Q: The target is a cupin 2 conserved barrel domain-containing protein from Eurotiomycetes.

Target sequence: MAETYPIGTRKECERLVRDWGFKHVFTWADGSNAHYPPHSHGGVTTHLIRQGTLTITYPDDNAKLHNGEVKKETFGVGARLDVPAGKLHEVWIGDSGCEYVIGE

Starting minibinder sequence: SEIEYIIELFKELMYAINDLAEAAEENAEDDDDDENDPYYRLNQAMQAFMKEFLKENGAEELLAMFQ

A model of the two together, with the target as the first chain:
């Protein structure tokens, strides 16, 4: 992740993600401390954080690149998080929840 | 599985609703009032339903299919 985007309205954020080239765009909201066990998708996905925080880890990288150590990255308001097609990832939602625009 | 198939159908509904919202936005003033945006309210209601449905069926881990 290289940049933080200015966060305006939900509609502006959804338009921004569509302008990035994602065909299917929707806003998802999770409550405090939601957890998504390891999973993957057939295509690339993006997540533009509008509120709260989201923490992610990549189990295959942990095993192959980090000698089994779990490396976690946390993203807050304005962050764009892309997950490559087929890449296994696990997600935790912060104590205050998280709202983000998903692009697929 | 049957539940995974239902989730895929649910995603198709979300995509269709977002397509309709985008078409409507192209012909209207930009408005950030989410409480009066029927497409947003519908999407939020659908998300709440899917979360409860998966919880009651012991399949909450399948919410990952949206992430």

All structures and binding effects here are computed, not measured. What does Glu26Gln, in the binder's first helix, do?

A: Predicted affinity is about the same. Neither side chain makes a lasting contact with the target, which may be why removing the charge matters little. The starting sequence remains the working design.

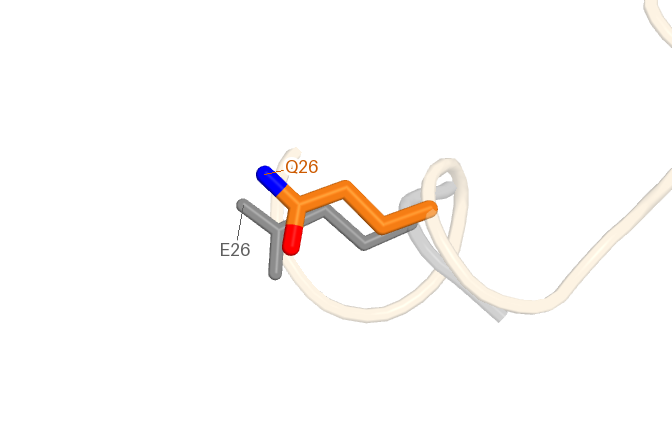
Glu26Gln, with the old side chain gray and the new one orange; target residues, blue in close-ups, are too distant to appear here. The close-ups each come from a single predicted structure, whose polar contacts are dashed; the text goes by what most predictions agree on, which may be fewer bonds.

Q: What about Asp34Glu in the loop after that helix, with Ala64Gly in the third helix?

A: Computed binding hardly moves, and neither is kept. Glu34 loses the aspartate's salt bridge to target Arg10. Gly64 gives up packing against target Tyr36 and His39, and its backbone hydrogen bond switches from target His39 to His41.

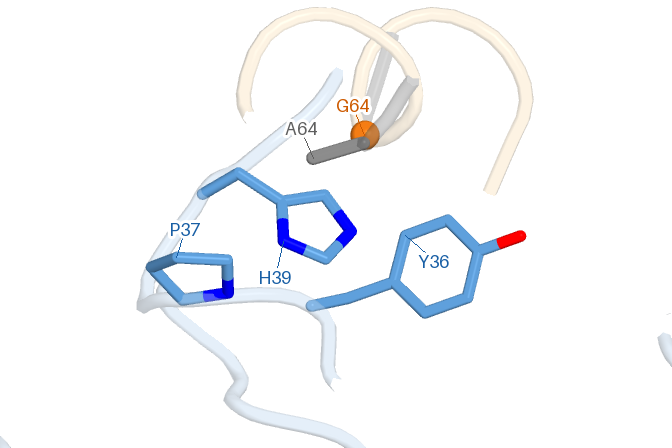
Ala64Gly beside target Tyr36, Pro37 and His39.

Q: And Glu25Gln in the first helix, with Asp37Glu in the loop?

A: This variant is predicted to bind about as well as the working design, which stays. Gln25 still rests against target Lys11 but, being neutral, loses the salt bridges to target Arg15 and Arg18. The loop's bridges to target Arg10 also disappear, suggesting that these charge pairs contribute little.

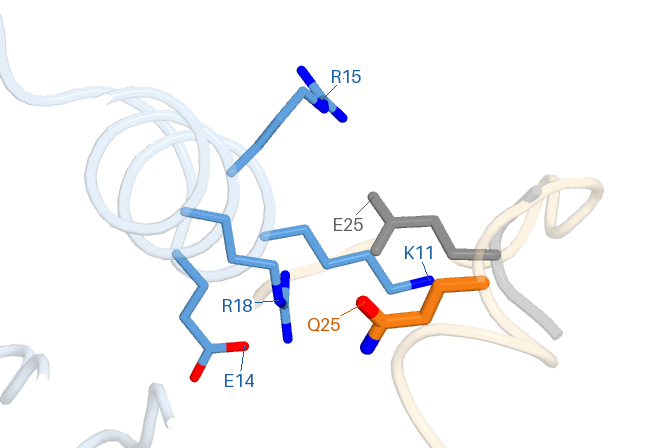
Glu25Gln with target Lys11, Glu14, Arg15 and Arg18.

Q: What if Glu25Arg reverses that charge, alongside Glu61Asp in the third helix?

A: Predicted affinity is essentially unchanged, so both are dropped. Arg25 pairs with target Glu14 in place of the target's arginines, so this mixed patch seems to accommodate either charge. Asp61 lies against target Pro37 as the glutamate does.

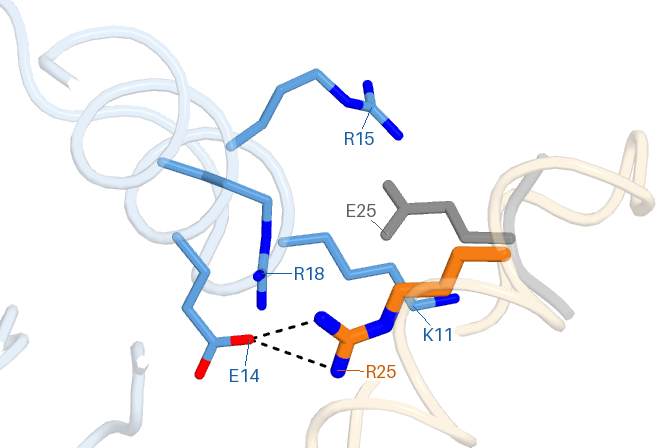
Glu25Arg among target Lys11, Glu14, Arg15 and Arg18.

Q: How do Leu9Thr in the first helix and Asn43Ala in the second fare?

A: They leave computed binding about level and are not adopted. Neither position engages the target consistently, before or after. Elsewhere, binder Asn18 gains a hydrogen bond to target Arg18, while binder Gln47 loses its bond to the backbone of target Ala29.

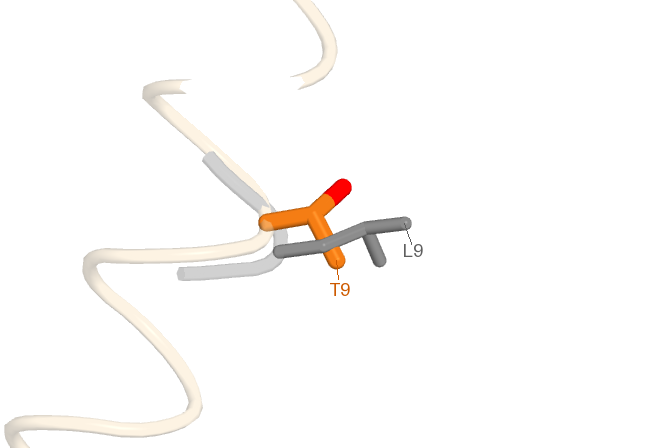
Leu9Thr, with no target residue near enough to draw.

Q: What happens with Asn18Ala alone, in the first helix?

A: Little changes in predicted affinity, and the working design keeps Asn18. The asparagine hydrogen-bonds to the backbone of target Val25 and leans on target Phe26, whereas alanine only grazes Val25. Those contacts therefore appear dispensable.

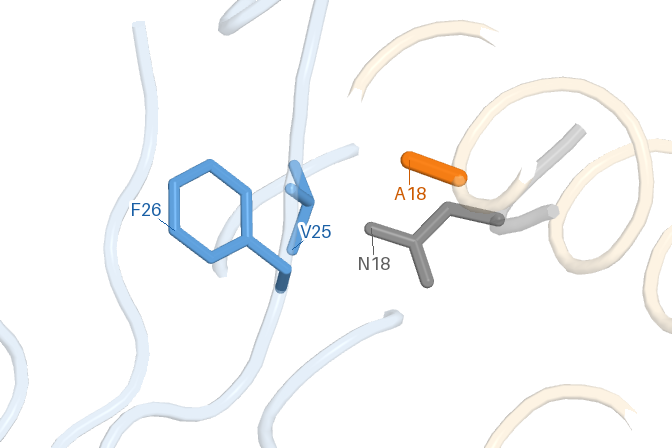
Asn18Ala next to target Val25 and Phe26.

Q: What about Gln44Asp in the second helix, together with Ala64Thr?

A: The pair is predicted to improve binding and enters the working design. Gln44 only skims target Thr27 and Ala29, but the negatively charged Asp44 forms a salt bridge with target Arg10. The larger Thr64 packs against target Pro37 as well as Tyr36 and His39, though the backbone bond to His39 goes. Binder Tyr39 also gains packing and a hydrogen bond with target Glu14. Either substitution, or both, could be responsible.

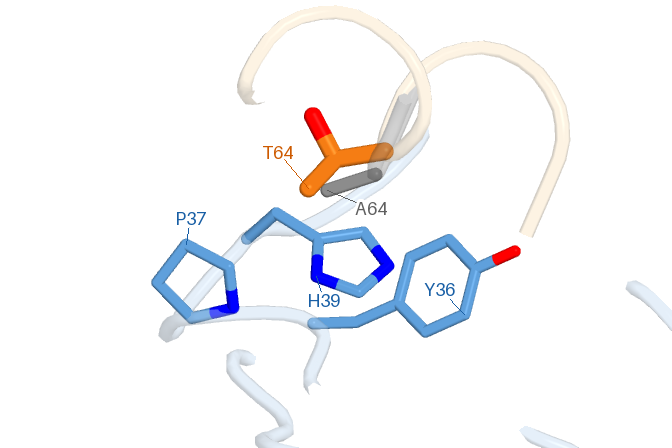
Ala64Thr with target Tyr36, Pro37 and His39.

Q: And Tyr39Glu in the second helix, with Leu63Val in the third?

A: Computed binding goes down, so both are discarded. Glu39 loses the tyrosine's hold on target Glu14, whose negative charge it now shares. The shorter Val63 touches target Tyr36 instead of Trp28. Either loss could plausibly account for the decline.

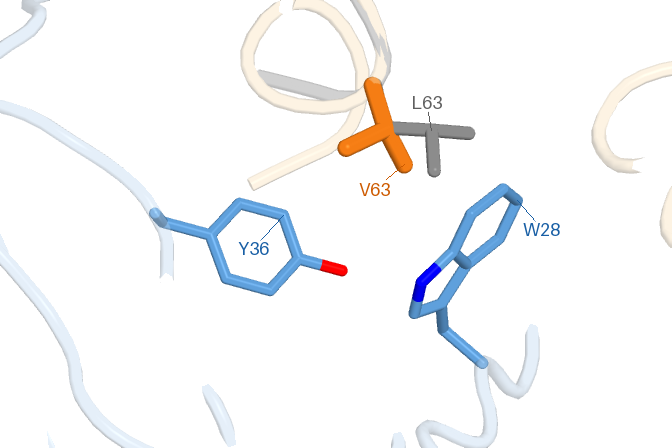
Leu63Val near target Trp28 and Tyr36.

Q: What comes of Lys11Phe and Tyr15Leu, both in the first helix?

A: Predicted affinity is lower, and the working design stands. Binder Lys11 forms a salt bridge with target Glu104, and binder Tyr15 hydrogen-bonds to it. Their replacements pack against target Phe26 and His24 respectively, but neither has a polar side chain. Leaving that carboxylate without its partners is a likely cost.

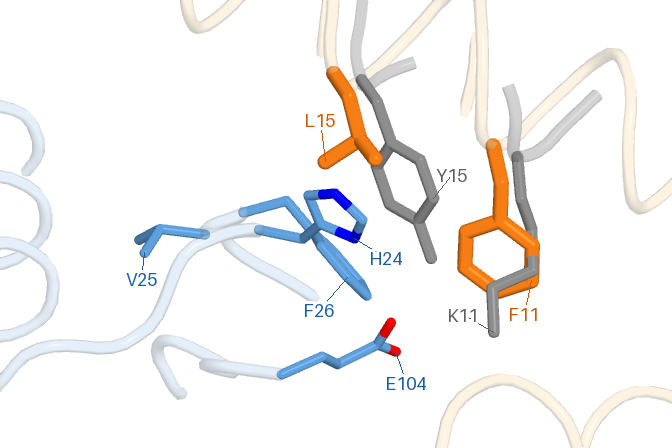
Tyr15Leu and Lys11Phe with target His24, Val25, Phe26 and Glu104.

Q: How does Leu63Met do?

A: It is predicted to bind much the same, so leucine stays. Methionine is also hydrophobic and preserves the packing against target Trp28. Since valine loses that contact, reach may matter here, although the valine variant carries another substitution too.

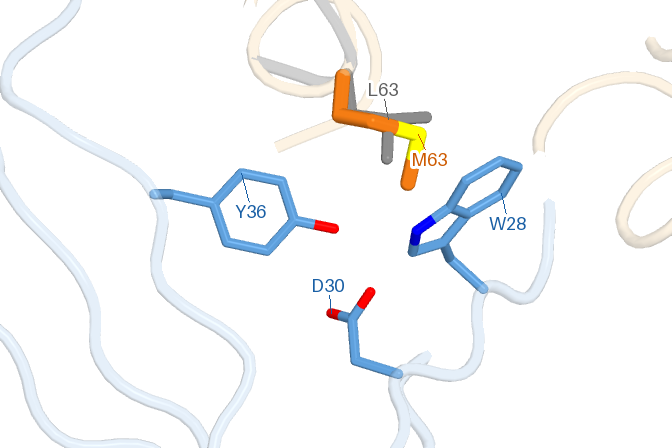
Leu63Met alongside target Trp28, Asp30 and Tyr36.

Q: What about Asp33Glu in the loop, with Gln47Asn in the second helix?

A: Computed binding goes up, and both are carried forward. Position 33 has no persistent target contact either way. The shorter Asn47 keeps the packing against target Trp28 and the hydrogen bond to the Ala29 backbone, but loses the bond to target Thr27. These local changes do not explain the gain. It may arise elsewhere, as binder Lys11 now meets target Phe26 and binder Asn18 hydrogen-bonds to target Glu14 and Arg18.

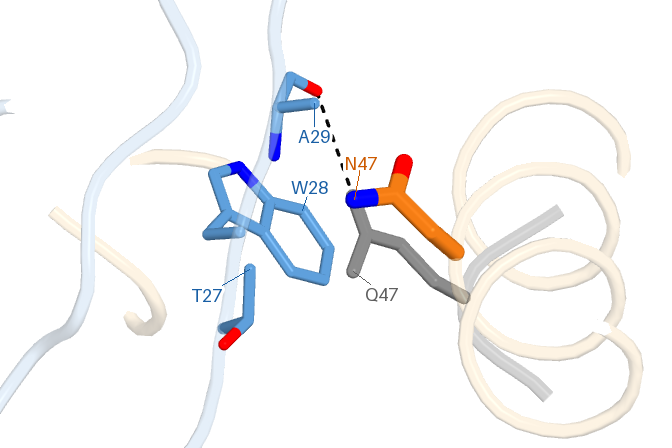
Gln47Asn beside target Thr27, Trp28 and Ala29.

Q: What does Asn18Ser do?

A: It is predicted to boost binding and joins the working design. Serine retains the hydrogen bonds to target Glu14 and Arg18, adds a backbone bond to Arg18, and stops packing against target Val25. Binder Asn43 also gains hydrogen bonds to target Arg10 and the Thr27 backbone. A small polar side chain may let the helix settle while still bonding, a combination alanine cannot offer.

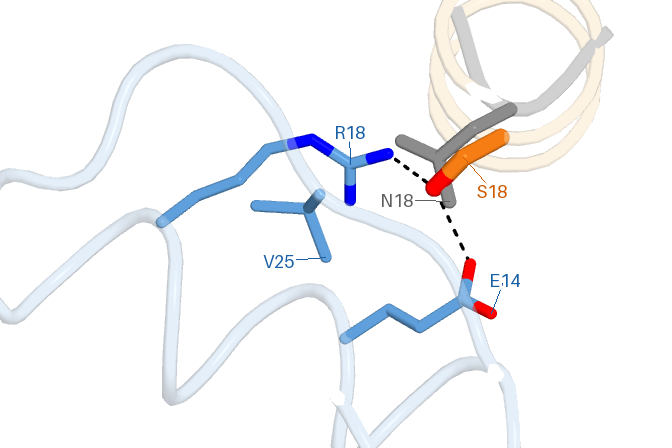
Asn18Ser with target Glu14, Arg18 and Val25.

Q: And Met14His with Glu26Arg, both in the first helix?

A: This variant is predicted to bind far worse and is set aside. Binder Met14 spans target Phe26 and Trp28, while the more polar, less flexible histidine reaches only Phe26. Position 26 merely brushes target Arg15 with either side chain. Poorer coverage of the aromatic rings seems the likelier cause, though the substitutions are not tested separately.

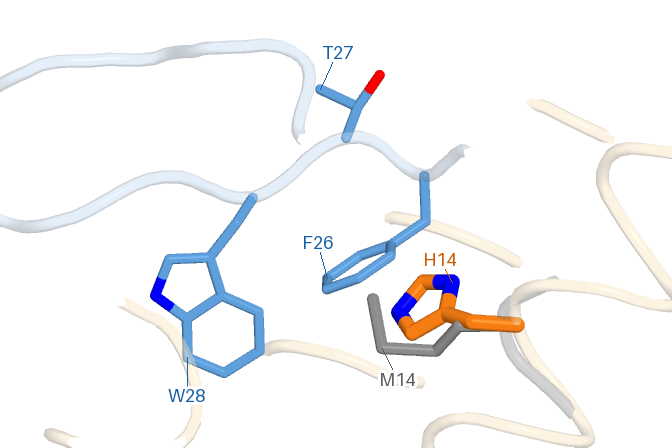
Met14His near target Phe26, Thr27 and Trp28.

Q: What about Gln67Tyr, at the binder's C-terminus?

A: Predicted affinity is much lower, so glutamine is retained. Gln67 nestles against target Tyr36, Val91 and Tyr100, with its backbone bonded to target His47. Tyrosine adds hydrogen bonds to target Asp30 and Tyr100, trades Val91 for Ile93, and moves the backbone bond to target His41. The contacts do not readily explain so large a drop, though the ring may be too bulky for this pocket.

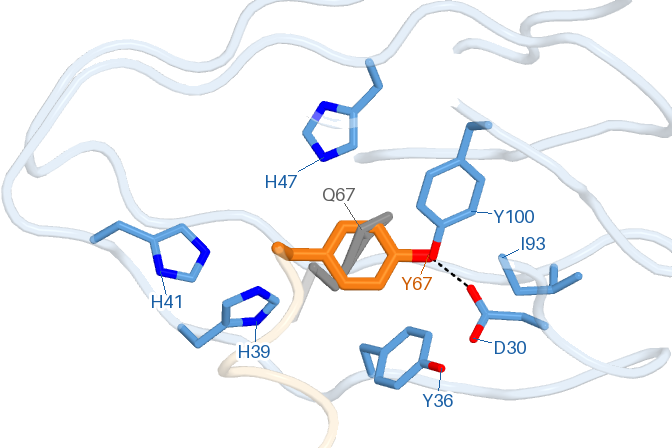
Gln67Tyr among target Asp30, Tyr36, His41, His47, Ile93 and Tyr100.

Q: How do Glu22Arg in the first helix and Phe66Tyr in the third fare?

A: Together they are predicted to impair binding severely, and neither is kept. Arg22 replaces a salt bridge to target Arg18 with a close approach of positive charges. Tyr66 still lies against target Phe26 and Trp28 and also reaches target Ile102, but brings a hydroxyl into hydrophobic surroundings. The binder shifts, and its Met14 loses target Trp28. Repulsion, the added hydroxyl or both may be at fault.

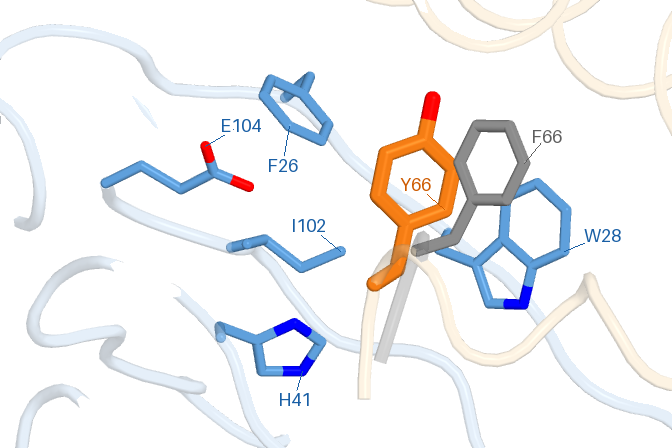
Phe66Tyr with target Phe26, Trp28, His41, Ile102 and Glu104.

Q: What happens with Lys11His?

A: Computed binding goes down sharply, and lysine stays. Binder Lys11 lays its long side chain against target Phe26 and pairs its charge with target Glu104. The histidine variant cannot be placed reliably on the target, so its contacts are unknown. Being shorter and mostly uncharged, histidine probably cannot supply the salt bridge, which phenylalanine also lacks.

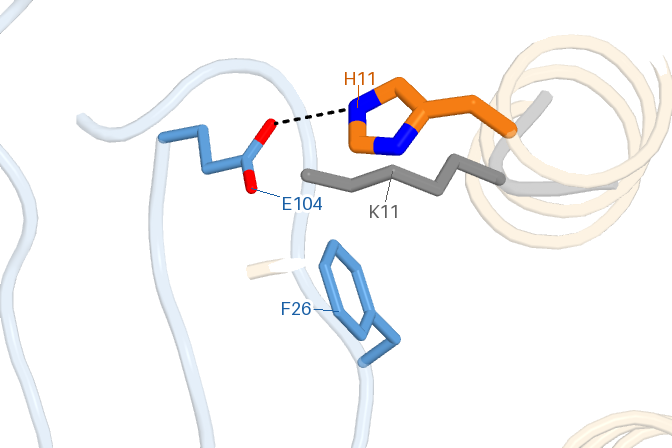
Lys11His beside target Phe26 and Glu104.

Q: And Glu25Ser?

A: Predicted affinity is higher, so the working design takes the serine. By this stage Glu25 makes only glancing contact with target Lys11, and Ser25 does the same, leaving the gain unexplained. Removing the negative charge may not be the whole story, since the earlier glutamine and arginine variants show no benefit, albeit in a different background.

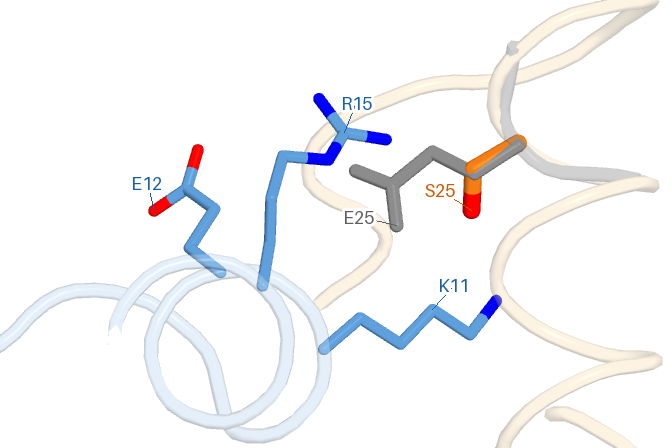
Glu25Ser with target Lys11, Glu12 and Arg15.

Q: Which design is best overall?

A: The one carrying Asn18Ser, Glu25Ser, Asp33Glu, Gln44Asp, Gln47Asn and Ala64Thr. It is predicted to bind far better than the start, and its interface is modelled with confidence.

Final sequence: SEIEYIIELFKELMYAISDLAEAASENAEDDDEDENDPYYRLNDAMNAFMKEFLKENGAEELLTMFQ

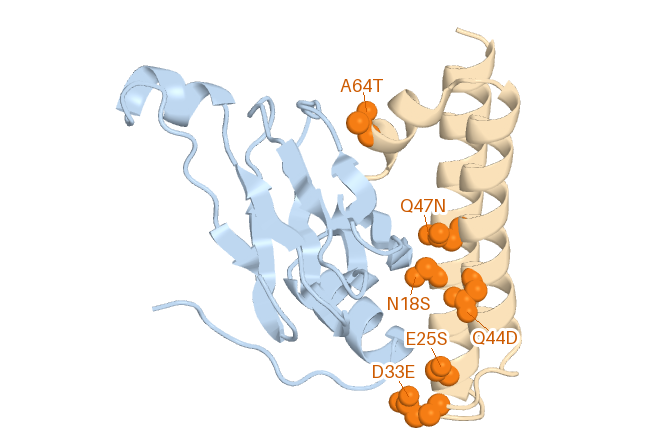
The whole final complex, with the target pale blue, the binder pale orange and side chains that differ from the start as orange spheres.

Q: What does this target want from a binder?

A: The predictions favor hydrophobic cover over target Phe26 and Trp28, supplied by binder Met14 and Phe66, with binder Asn47, Met50 and Lys51 also against Trp28. Beside that patch, they favor partners for target Glu104: a long, positive side chain at binder position 11 and a hydrogen-bonding tyrosine at 15.

Along the target's charged helix, the preferred design places a small polar Ser18 by target Glu14 and Arg18, an acidic Glu22 by Arg18, Tyr39 against Glu14, and an acidic Asp44 by target Arg10. Serine is favored at binder position 25. Near the binder's end, Thr64 fits against target Tyr36, Pro37 and His39, and glutamine at 67 suits the pocket around target Tyr100. The evidence for several of these choices comes only from paired substitutions.

The predictions most directly disfavor histidine at binder position 11 and tyrosine at 67. Less certainly, they argue against adding polarity at 14 or 66, removing the tyrosine at 15 or 39, shortening Leu63, or facing target Arg18 with a positive charge at 22.